A nanobody against a Helicobacter DUF779 domain-containing protein

The starting design is a 113-residue nanobody set against a DUF779 domain-containing protein from Helicobacter. Its structures are generated by a model and all binding effects are predicted from them, not measured.

Target sequence: MRVLLMGVPKVILTEEARALIQELKASHPDFIFYQSCGCCDGSVVYVYDRADFKLGDNDICLGSVGGVEFYMHKNQYAYQKHTQLILSVKPIEASEYSLEYGMGKSFEIKSRLFTSEELKAIEQEII

Starting nanobody: EVQLVESGGGVVQPGGSLRLSCVASRITYELYIMAWYRQTPGNQRDWLATIFRTGRTNYADSVKGRFTVSRDNAKNTVYLQMNSLRPEDTALYYCRDVEYDYWGQGTLVTVSS

Predicted starting complex, target first:
């Protein structure tokens, strides 16, 4: 009998990131994450009120973390499809264009390669 | 192509106030994220404030409490209200359309007694 694995999430978060999300939700009930175009380590993750950001036809949702949707451009996704994204927090001020600006800390993306087993599970979802 | 035009600069005494305007013309899209910067000779442009489509704002610490950014979306206009002006606020002030990285030509503010 084969034990079915839950889907492998594209984006996960640390407990620090979960806490910062909840802090932001106190004042901003409907926001999104958007990772800018670039390589994994050169990319910036922004936090936008949903009403402040126009999602285009080429933006895709990678899932939800802490009840918040995470988006990126499809071309960026194609470049990073083999990595898991880890939403974390650094003790550095956020971008002046990001919702968490002024809190003395900011979201950051770390990444790891999926294992071969994880990649197979992603491509071969089994009911 | 969008053109951003700043206006409202001038000469003012310390403690005075000015209101800058940034009008976007030839626009074929909705303005989302707009910002104000300033520049003194020989230096990089300094970020001052960001305003989002909903009216939410971020401010640099150097101007927080003295400057207020606002917008009128029907007029494609962004404003910078500058109060309690200091000599160090003397600079060329620019607005920026952040999404498309377009800049105006600037408006000069001089604060001197």
């Amino acid at each position: 009998m084969r034990v079915l694995l839950m889907g492998v999430p594209k984006v996960i978060l640390t407990e620090e990131a979960r806490a910062l999300i909840q802090e932001l939700k106190a004042s901003h009930p409907d926001f999104i994450f958007y990772q800018s175009c670039g390589c994994c380590d050169g990319s910036v993750v922004y936090v936008y009120d949903r009403a402040d950001f126009k999602l285009g036809d080429n933006d895709i949702c990678l899932g939800s973390v802490g009840g918040v949707e995470f988006y990126m451009h499809k071309n960026q996704y194609a470049y990073q499809k083999h990595t898991q994204l880890i939403l974390s927090v650094k003790p550095i001020e956020a971008s002046e264009y990001s919702l968490e600006y002024g809190m003395g800390k900011s979201f950051e993306i770390k990444s790891r390669l999926f294992t071969s087993e994880e990649l197979k599970a992603i491509e071969q979802e089994i009911i | 192509e969008v053109q951003l035009v700043e206006s409202g600069g001038g000469v003012v005494q310390p403690g005075g106030s000015l209101r800058l305007s940034c009008v976007a013309s030839r626009i074929t899209y909705e303005l989302y994220i707009m910002a104000w910067y300033r520049q003194t000779p020989g230096n990089q442009r300094d970020w001052l404030a960001t305003i989002f489509r909903t009216g939410r704002t971020n401010y640099a610490d150097s101007v927080k409490g003295r400057f207020t950014v606002s917008r009128d979306n029907a007029k494609n206009t962004v404003y910078l209200q500058m109060n309690s002006l200091r000599p160090e606020d003397t600079a060329l002030y620019y607005c920026r359309d952040v999404e498309y990285d377009y800049w105006g030509q600037g408006t000069l503010v001089t604060v001197s007694s």

Numbering runs sequentially along each chain, without an antibody scheme. Binder Y32 and I33 in CDR1 lie against the target's Y48 and D52 to K54. In CDR2, binder F52, R53, T54 and R56 gather around target D52, while T50, N58 and Y59 reach the target loop from E96 to Y101. Framework W47 meets that loop too, and its Y97 is touched by binder residues including framework Y37 and CDR3's R96 and V98. Each mutant is compared with the parent sequence, the best design up to that point.

Q: How would you characterise the predicted binding outcome of Y59H/R96E?

A: Binding is predicted to be greatly impaired. In the parent, the backbone of binder Y59 hydrogen-bonds to target Y101, and binder R96 to target Y97. The mutant has no reliable placement. Reversing a charge near target E96 may be unfavorable, but the two swaps cannot be judged separately.

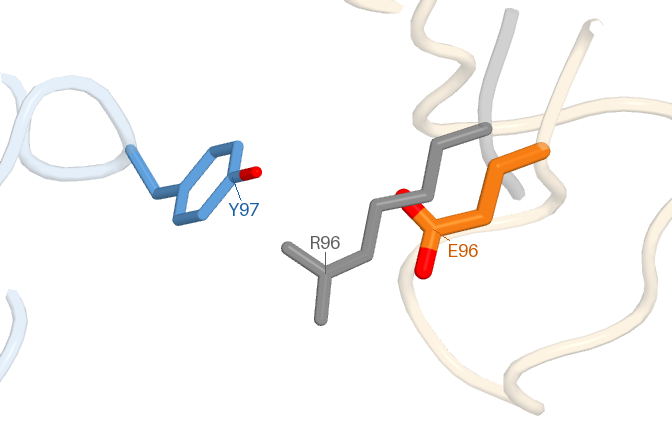
R96E beside target Y97, with the old side chain gray, the new one orange and target residues blue. These views use one predicted model apiece and draw its polar contacts as dashes; the discussion ignores those that don't recur across predictions.

Q: Is the R96M variant expected to retain less affinity than the parent sequence?

A: Yes, it is predicted to retain less. Methionine cannot reproduce the hydrogen bond from binder R96 to target Y97, and the model is unsure where the mutant sits. Like glutamate, it removes a positive charge, which may matter on this partly acidic surface.

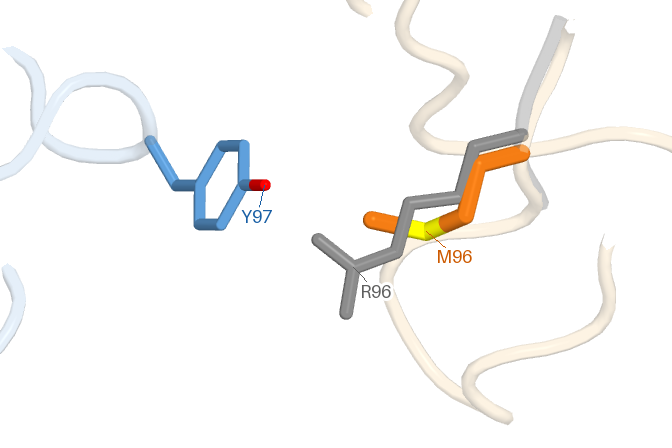
R96M shown with target Y97.

Q: For I33P/F52Y, in which direction does predicted binding move?

A: Steeply downward. Binder I33 rests on target Y48, and binder F52 fits among target Y48, D52 and Y97. No dependable arrangement emerges after the swaps. Proline could distort the CDR1 backbone, and tyrosine's hydroxyl could crowd a snug site; either might be responsible.

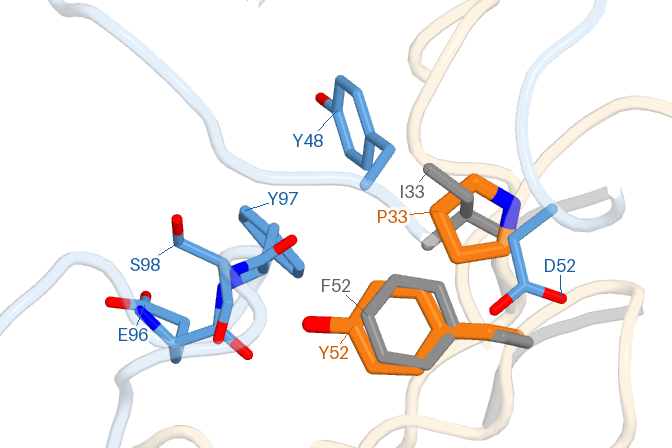
F52Y and I33P laid onto the parent's pose, with target Y48, D52, E96, Y97 and S98.

Q: What is the predicted consequence of I33M/T50V for target engagement?

A: Probably stronger engagement, and this mutant becomes the parent sequence. Binder M33 touches target Y48 as isoleucine did. Binder V50 keeps threonine's contact with target Y97 but loses its hydrogen bond to the target E96 backbone. Elsewhere, binder R56 gains a salt bridge to target D49, and binder R96 lets go of target Y97. Flexible methionine and nonpolar valine may suit these aromatic neighbors, though neither can be credited alone.

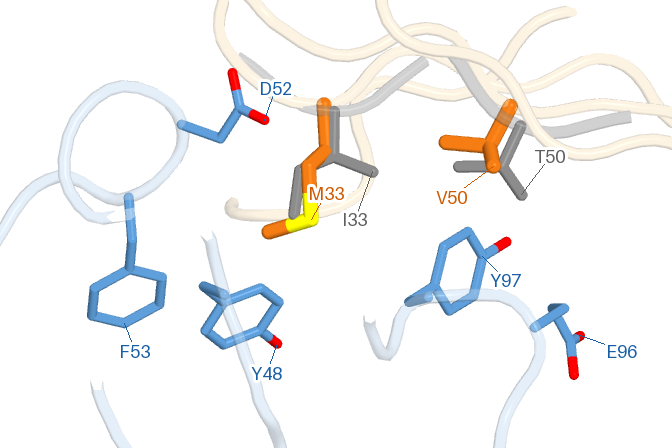
I33M and T50V among target Y48, D52, F53, E96 and Y97.

Q: Is F52M/N58D predicted to bind more tightly, and so worth synthesizing?

A: No, it is predicted to bind much worse. In the parent, binder F52 presses against target D52 and Y97, while binder N58 hydrogen-bonds to the target E96 backbone and touches target Y101. The mutant cannot be placed with confidence. It gives up a flat ring and trades a hydrogen-bond donor for a negative charge near target E96, both plausible costs.

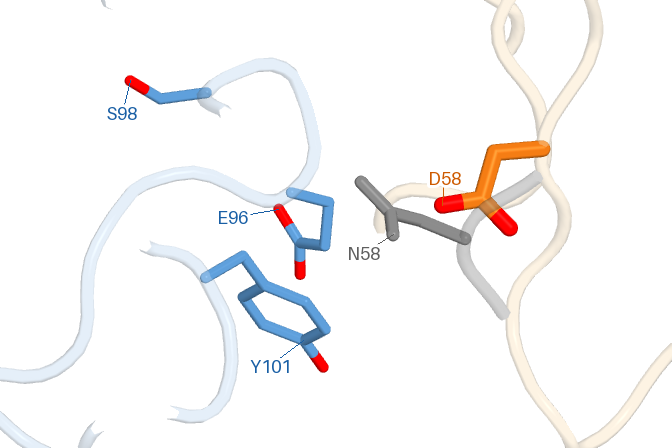
N58D near target E96, S98 and Y101.

Q: How would you describe the computed binding outcome of V50T/E99Q?

A: Predicted binding is about unchanged, so the parent stays. Binder T50 touches target Y97 as valine did. In CDR3, binder E99 only grazes target K54, whereas Q99 lies against target F53 and K54 and hydrogen-bonds to the latter's backbone. Binder E30 and Y100 also make new contacts with target K54. However, binder W47 leaves target Y101 and binder R56 loses its bridge to target D49, so gains and losses may cancel.

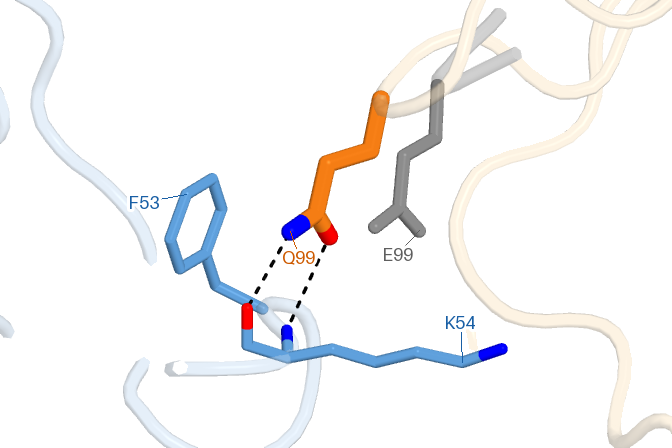
E99Q next to target F53 and K54.

Q: Does Y32E/Y100W retain less predicted affinity than the parent sequence?

A: Yes, far less in the model. Binder Y32 spreads across target D52, F53 and K54, and binder Y100 in CDR3 hydrogen-bonds to target K54. The mutant's position is uncertain. Glutamate replaces a broad ring with an acid beside target D52, and tryptophan lacks tyrosine's hydroxyl, so both swaps could contribute.

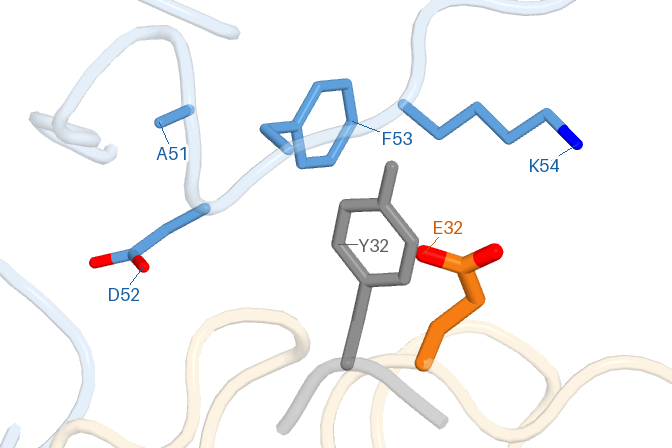
Y32E alongside target A51, D52, F53 and K54.

Q: For T54D, which way does modelled binding go?

A: Sharply downward in the prediction. Binder T54 nestles against target A51 and D52, hydrogen-bonding to D52 through both backbone and side chain. With aspartate, no trustworthy complex emerges. The site seems to want a small hydroxyl donor, and a carboxylate facing another carboxylate would be repelled.

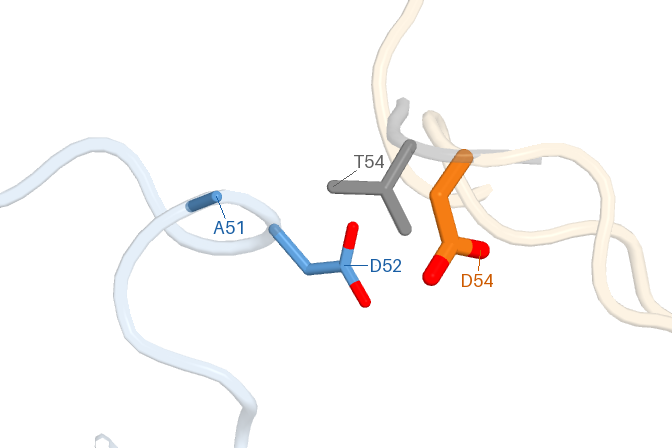
T54D with target A51 and D52.

Q: What does T54D/V98I do to predicted target engagement?

A: Engagement is probably much weaker. Binder T54's hydrogen bonding to target D52 is again disturbed, and binder V98, which leans on target Y97, becomes slightly larger. The model finds no convincing fit. T54D alone already does this, so little can be learned about isoleucine except that it offers no rescue.

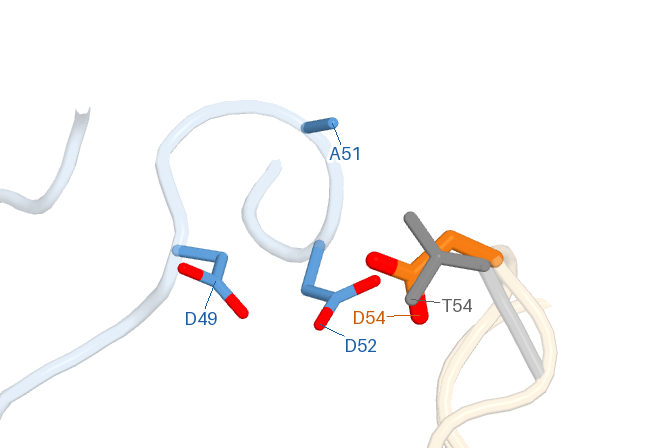
T54D laid onto the parent's pose, with target D49, A51 and D52.

Q: Would R56F be worth making if my goal is higher predicted affinity?

A: No, it is expected to bind far worse. Binder R56 forms salt bridges with target D49 and D52 and lies along target L99. Phenylalanine might suit the leucine but cannot pair with the acids, and the mutant has no reliable placement. The positive charge appears to be what this patch needs.

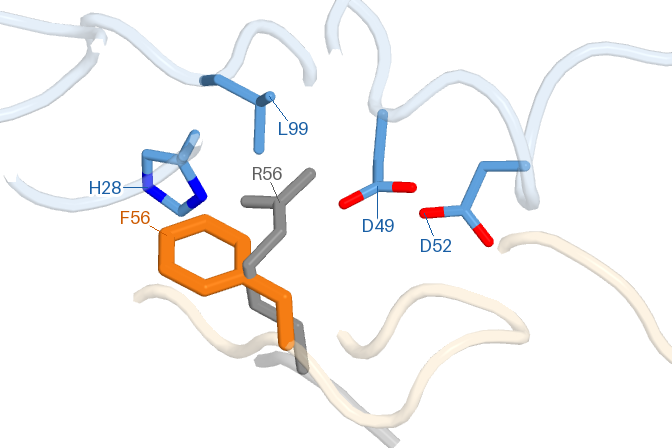
R56F amid target H28, D49, D52 and L99.

Q: How would you characterise the predicted binding outcome of F52Y?

A: Binding is computed to be severely impaired. Binder F52 sits between target D52 and Y97, and adding just a hydroxyl leaves the model unsure of the complex. There may be no room or partner for that group. This swap could account for the earlier I33P/F52Y result, and with the methionine mutant it suggests a site shaped for phenylalanine.

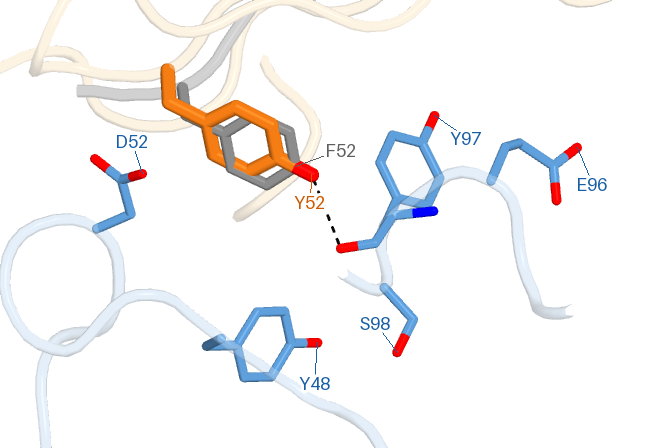
F52Y surrounded by target Y48, D52, E96, Y97 and S98.

Q: Is Y29K/Y32K expected to retain less affinity than the parent sequence?

A: Yes, it is predicted to retain much less. In CDR1, binder Y29 only brushes target K54, while binder Y32 covers target D52 to K54. The mutant yields no dependable arrangement. Both lysines could be repelled by target K54, but since the mutant with glutamate at 32 also fares badly, loss of that ring is a plausible common cause.

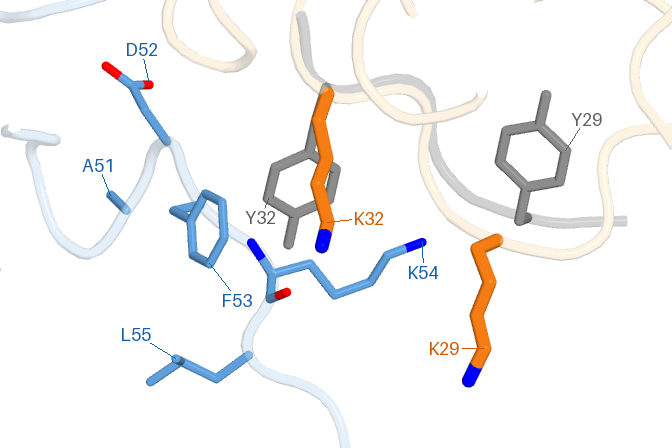
Y32K and Y29K laid onto the parent's pose, with target A51, D52, F53, K54 and L55.

Q: For V98K, what is the direction of any predicted change in binding?

A: Strongly upward in the model, and this mutant becomes the parent sequence. Binder K98 lies against target Y97, as valine did. Binder M33 now reaches that tyrosine too and binder R96 regains its hydrogen bond to it, while binder R56 loses its bridge to target D49. Lysine's long chain and positive tip may suit aromatic rings, but these modest contact changes do not fully explain so large a gain.

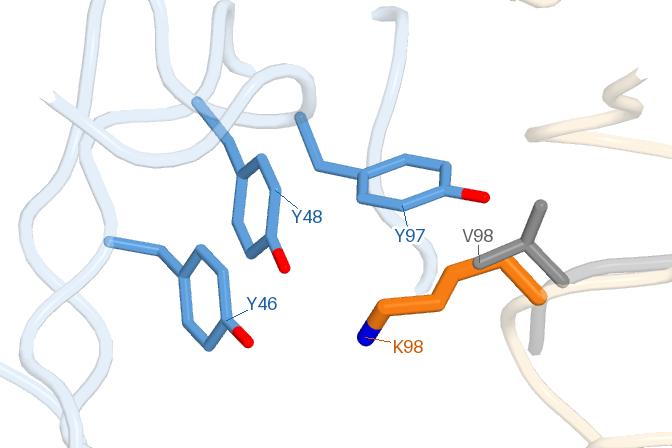
V98K near target Y46, Y48 and Y97.

Q: What consequence do you predict for target engagement from V50T/T54K?

A: Probably much weaker engagement. Binder T50 keeps the contact with target Y97 and restores the hydrogen bond to the target E96 backbone. Binder K54 still touches target A51 and bonds to target D52 through its backbone, but threonine's side-chain bond and close fit to D52 are gone, and no salt bridge replaces them. Given the T54D result, losing threonine is the likelier cause, though it is not isolated here.

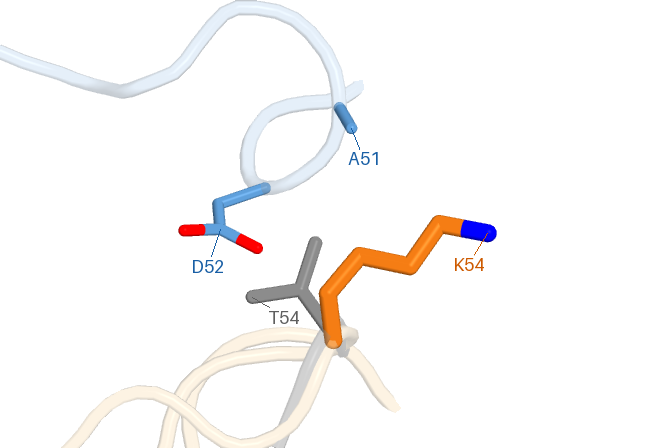
T54K beside target A51 and D52.

Q: Is Y59T/E99Q expected to bind more tightly, and so worth synthesizing?

A: Yes, it is predicted to bind better, and it becomes the parent sequence. Binder Y59 now only skims target Y101, and T59 makes no lasting contact. Binder Q99 again improves on glutamate's faint touch, settling against target F53 and K54 and hydrogen-bonding to the K54 backbone. Binder K98 gains contact with target Y46. Binder M33 and R96 release target Y97, and binder T54 leaves target A51. Glutamine's amide can donate a bond that glutamate cannot, but V50T/E99Q came out level, so the credit stays with the pair.

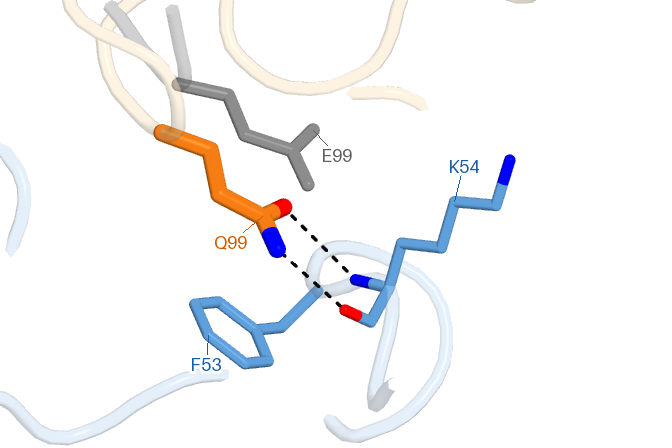
E99Q shown against target F53 and K54.

Q: How would you describe the computed binding outcome of M33I/K98V?

A: Binding is predicted to be impaired. Back as isoleucine, binder residue 33 keeps target Y48 but loses target F53. Back as valine, binder residue 98 keeps target Y97 but loses lysine's contact and hydrogen bond with target Y46. Binder T54 returns to target A51. The shorter, branched side chains seem to lack reach, consistent with the earlier gain from V98K alone.

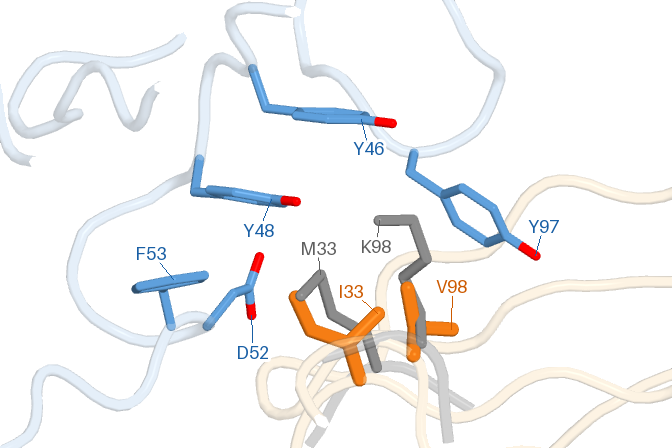
M33I and K98V with target Y46, Y48, D52, F53 and Y97.

Q: Does Y32P/M33L retain less predicted affinity than the parent sequence?

A: Yes, far less is predicted. Binder L33 keeps methionine's contacts with target Y48 and F53, but binder P32 holds none of tyrosine's with target D52 to K54. The nanobody shifts. Binder F52, R53 and T54 pick up contacts with target Y48, K54 and A51 respectively, yet the backbone bonds from binder R53 and T54 to target D52 break, and binder N58 leaves target Y101. Losing the ring at 32 is again the likelier cause.

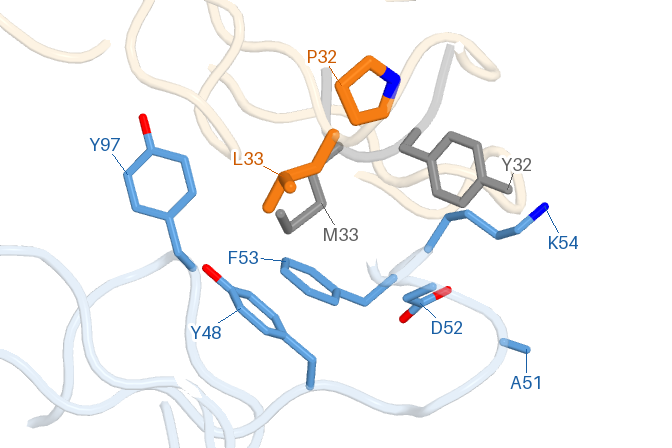
M33L and Y32P among target Y48, A51, D52, F53, K54 and Y97.

The best design overall is I33M/T50V/Y59T/V98K/E99Q. It is predicted to bind far better than the start, with a confidently modelled interface.

Final nanobody: EVQLVESGGGVVQPGGSLRLSCVASRITYELYMMAWYRQTPGNQRDWLAVIFRTGRTNTADSVKGRFTVSRDNAKNTVYLQMNSLRPEDTALYYCRDKQYDYWGQGTLVTVSS

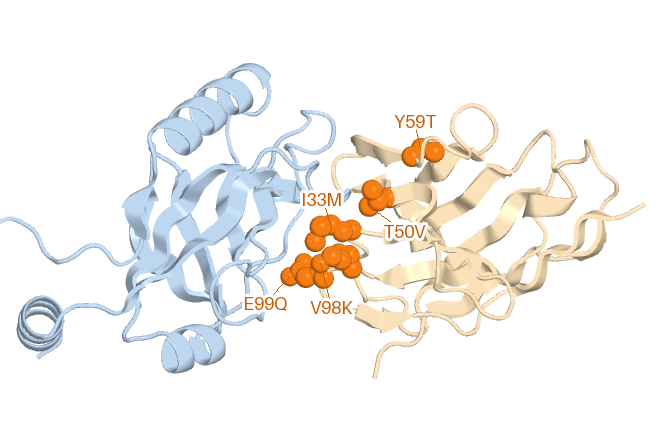
The whole final complex, with the target pale blue, the binder pale orange and side chains that differ from the start as orange spheres.

For this target, the predictions favor a binder that surrounds target D52 and covers the nearby aromatic residues. Around that aspartate they favor binder Y32's broad ring, F52's unsubstituted ring, T54's small hydroxyl, R56's positive charge and backbone hydrogen bonds from R53 and T54. At the target loop bearing E96 and Y97, the favored design keeps binder Y37 and N58 for hydrogen bonding and W47 for nonpolar contact. Arginine is preferred at binder 96, although its bond to target Y97 comes and goes.

The clearest predicted gain is lysine at binder 98, which in the final design spans target Y46 and Y97. Binder M33 against target Y48 and F53, V50 against target Y97 and Q99 at target F53 and K54 are also favored, though only in combinations, and binder 59 does not appear to need its ring. The predictions argue against charged residues or proline at binder 32, a hydroxyl on the ring at 52, either charge at 54, loss of the charge at 56, and new acids near target D52 or E96.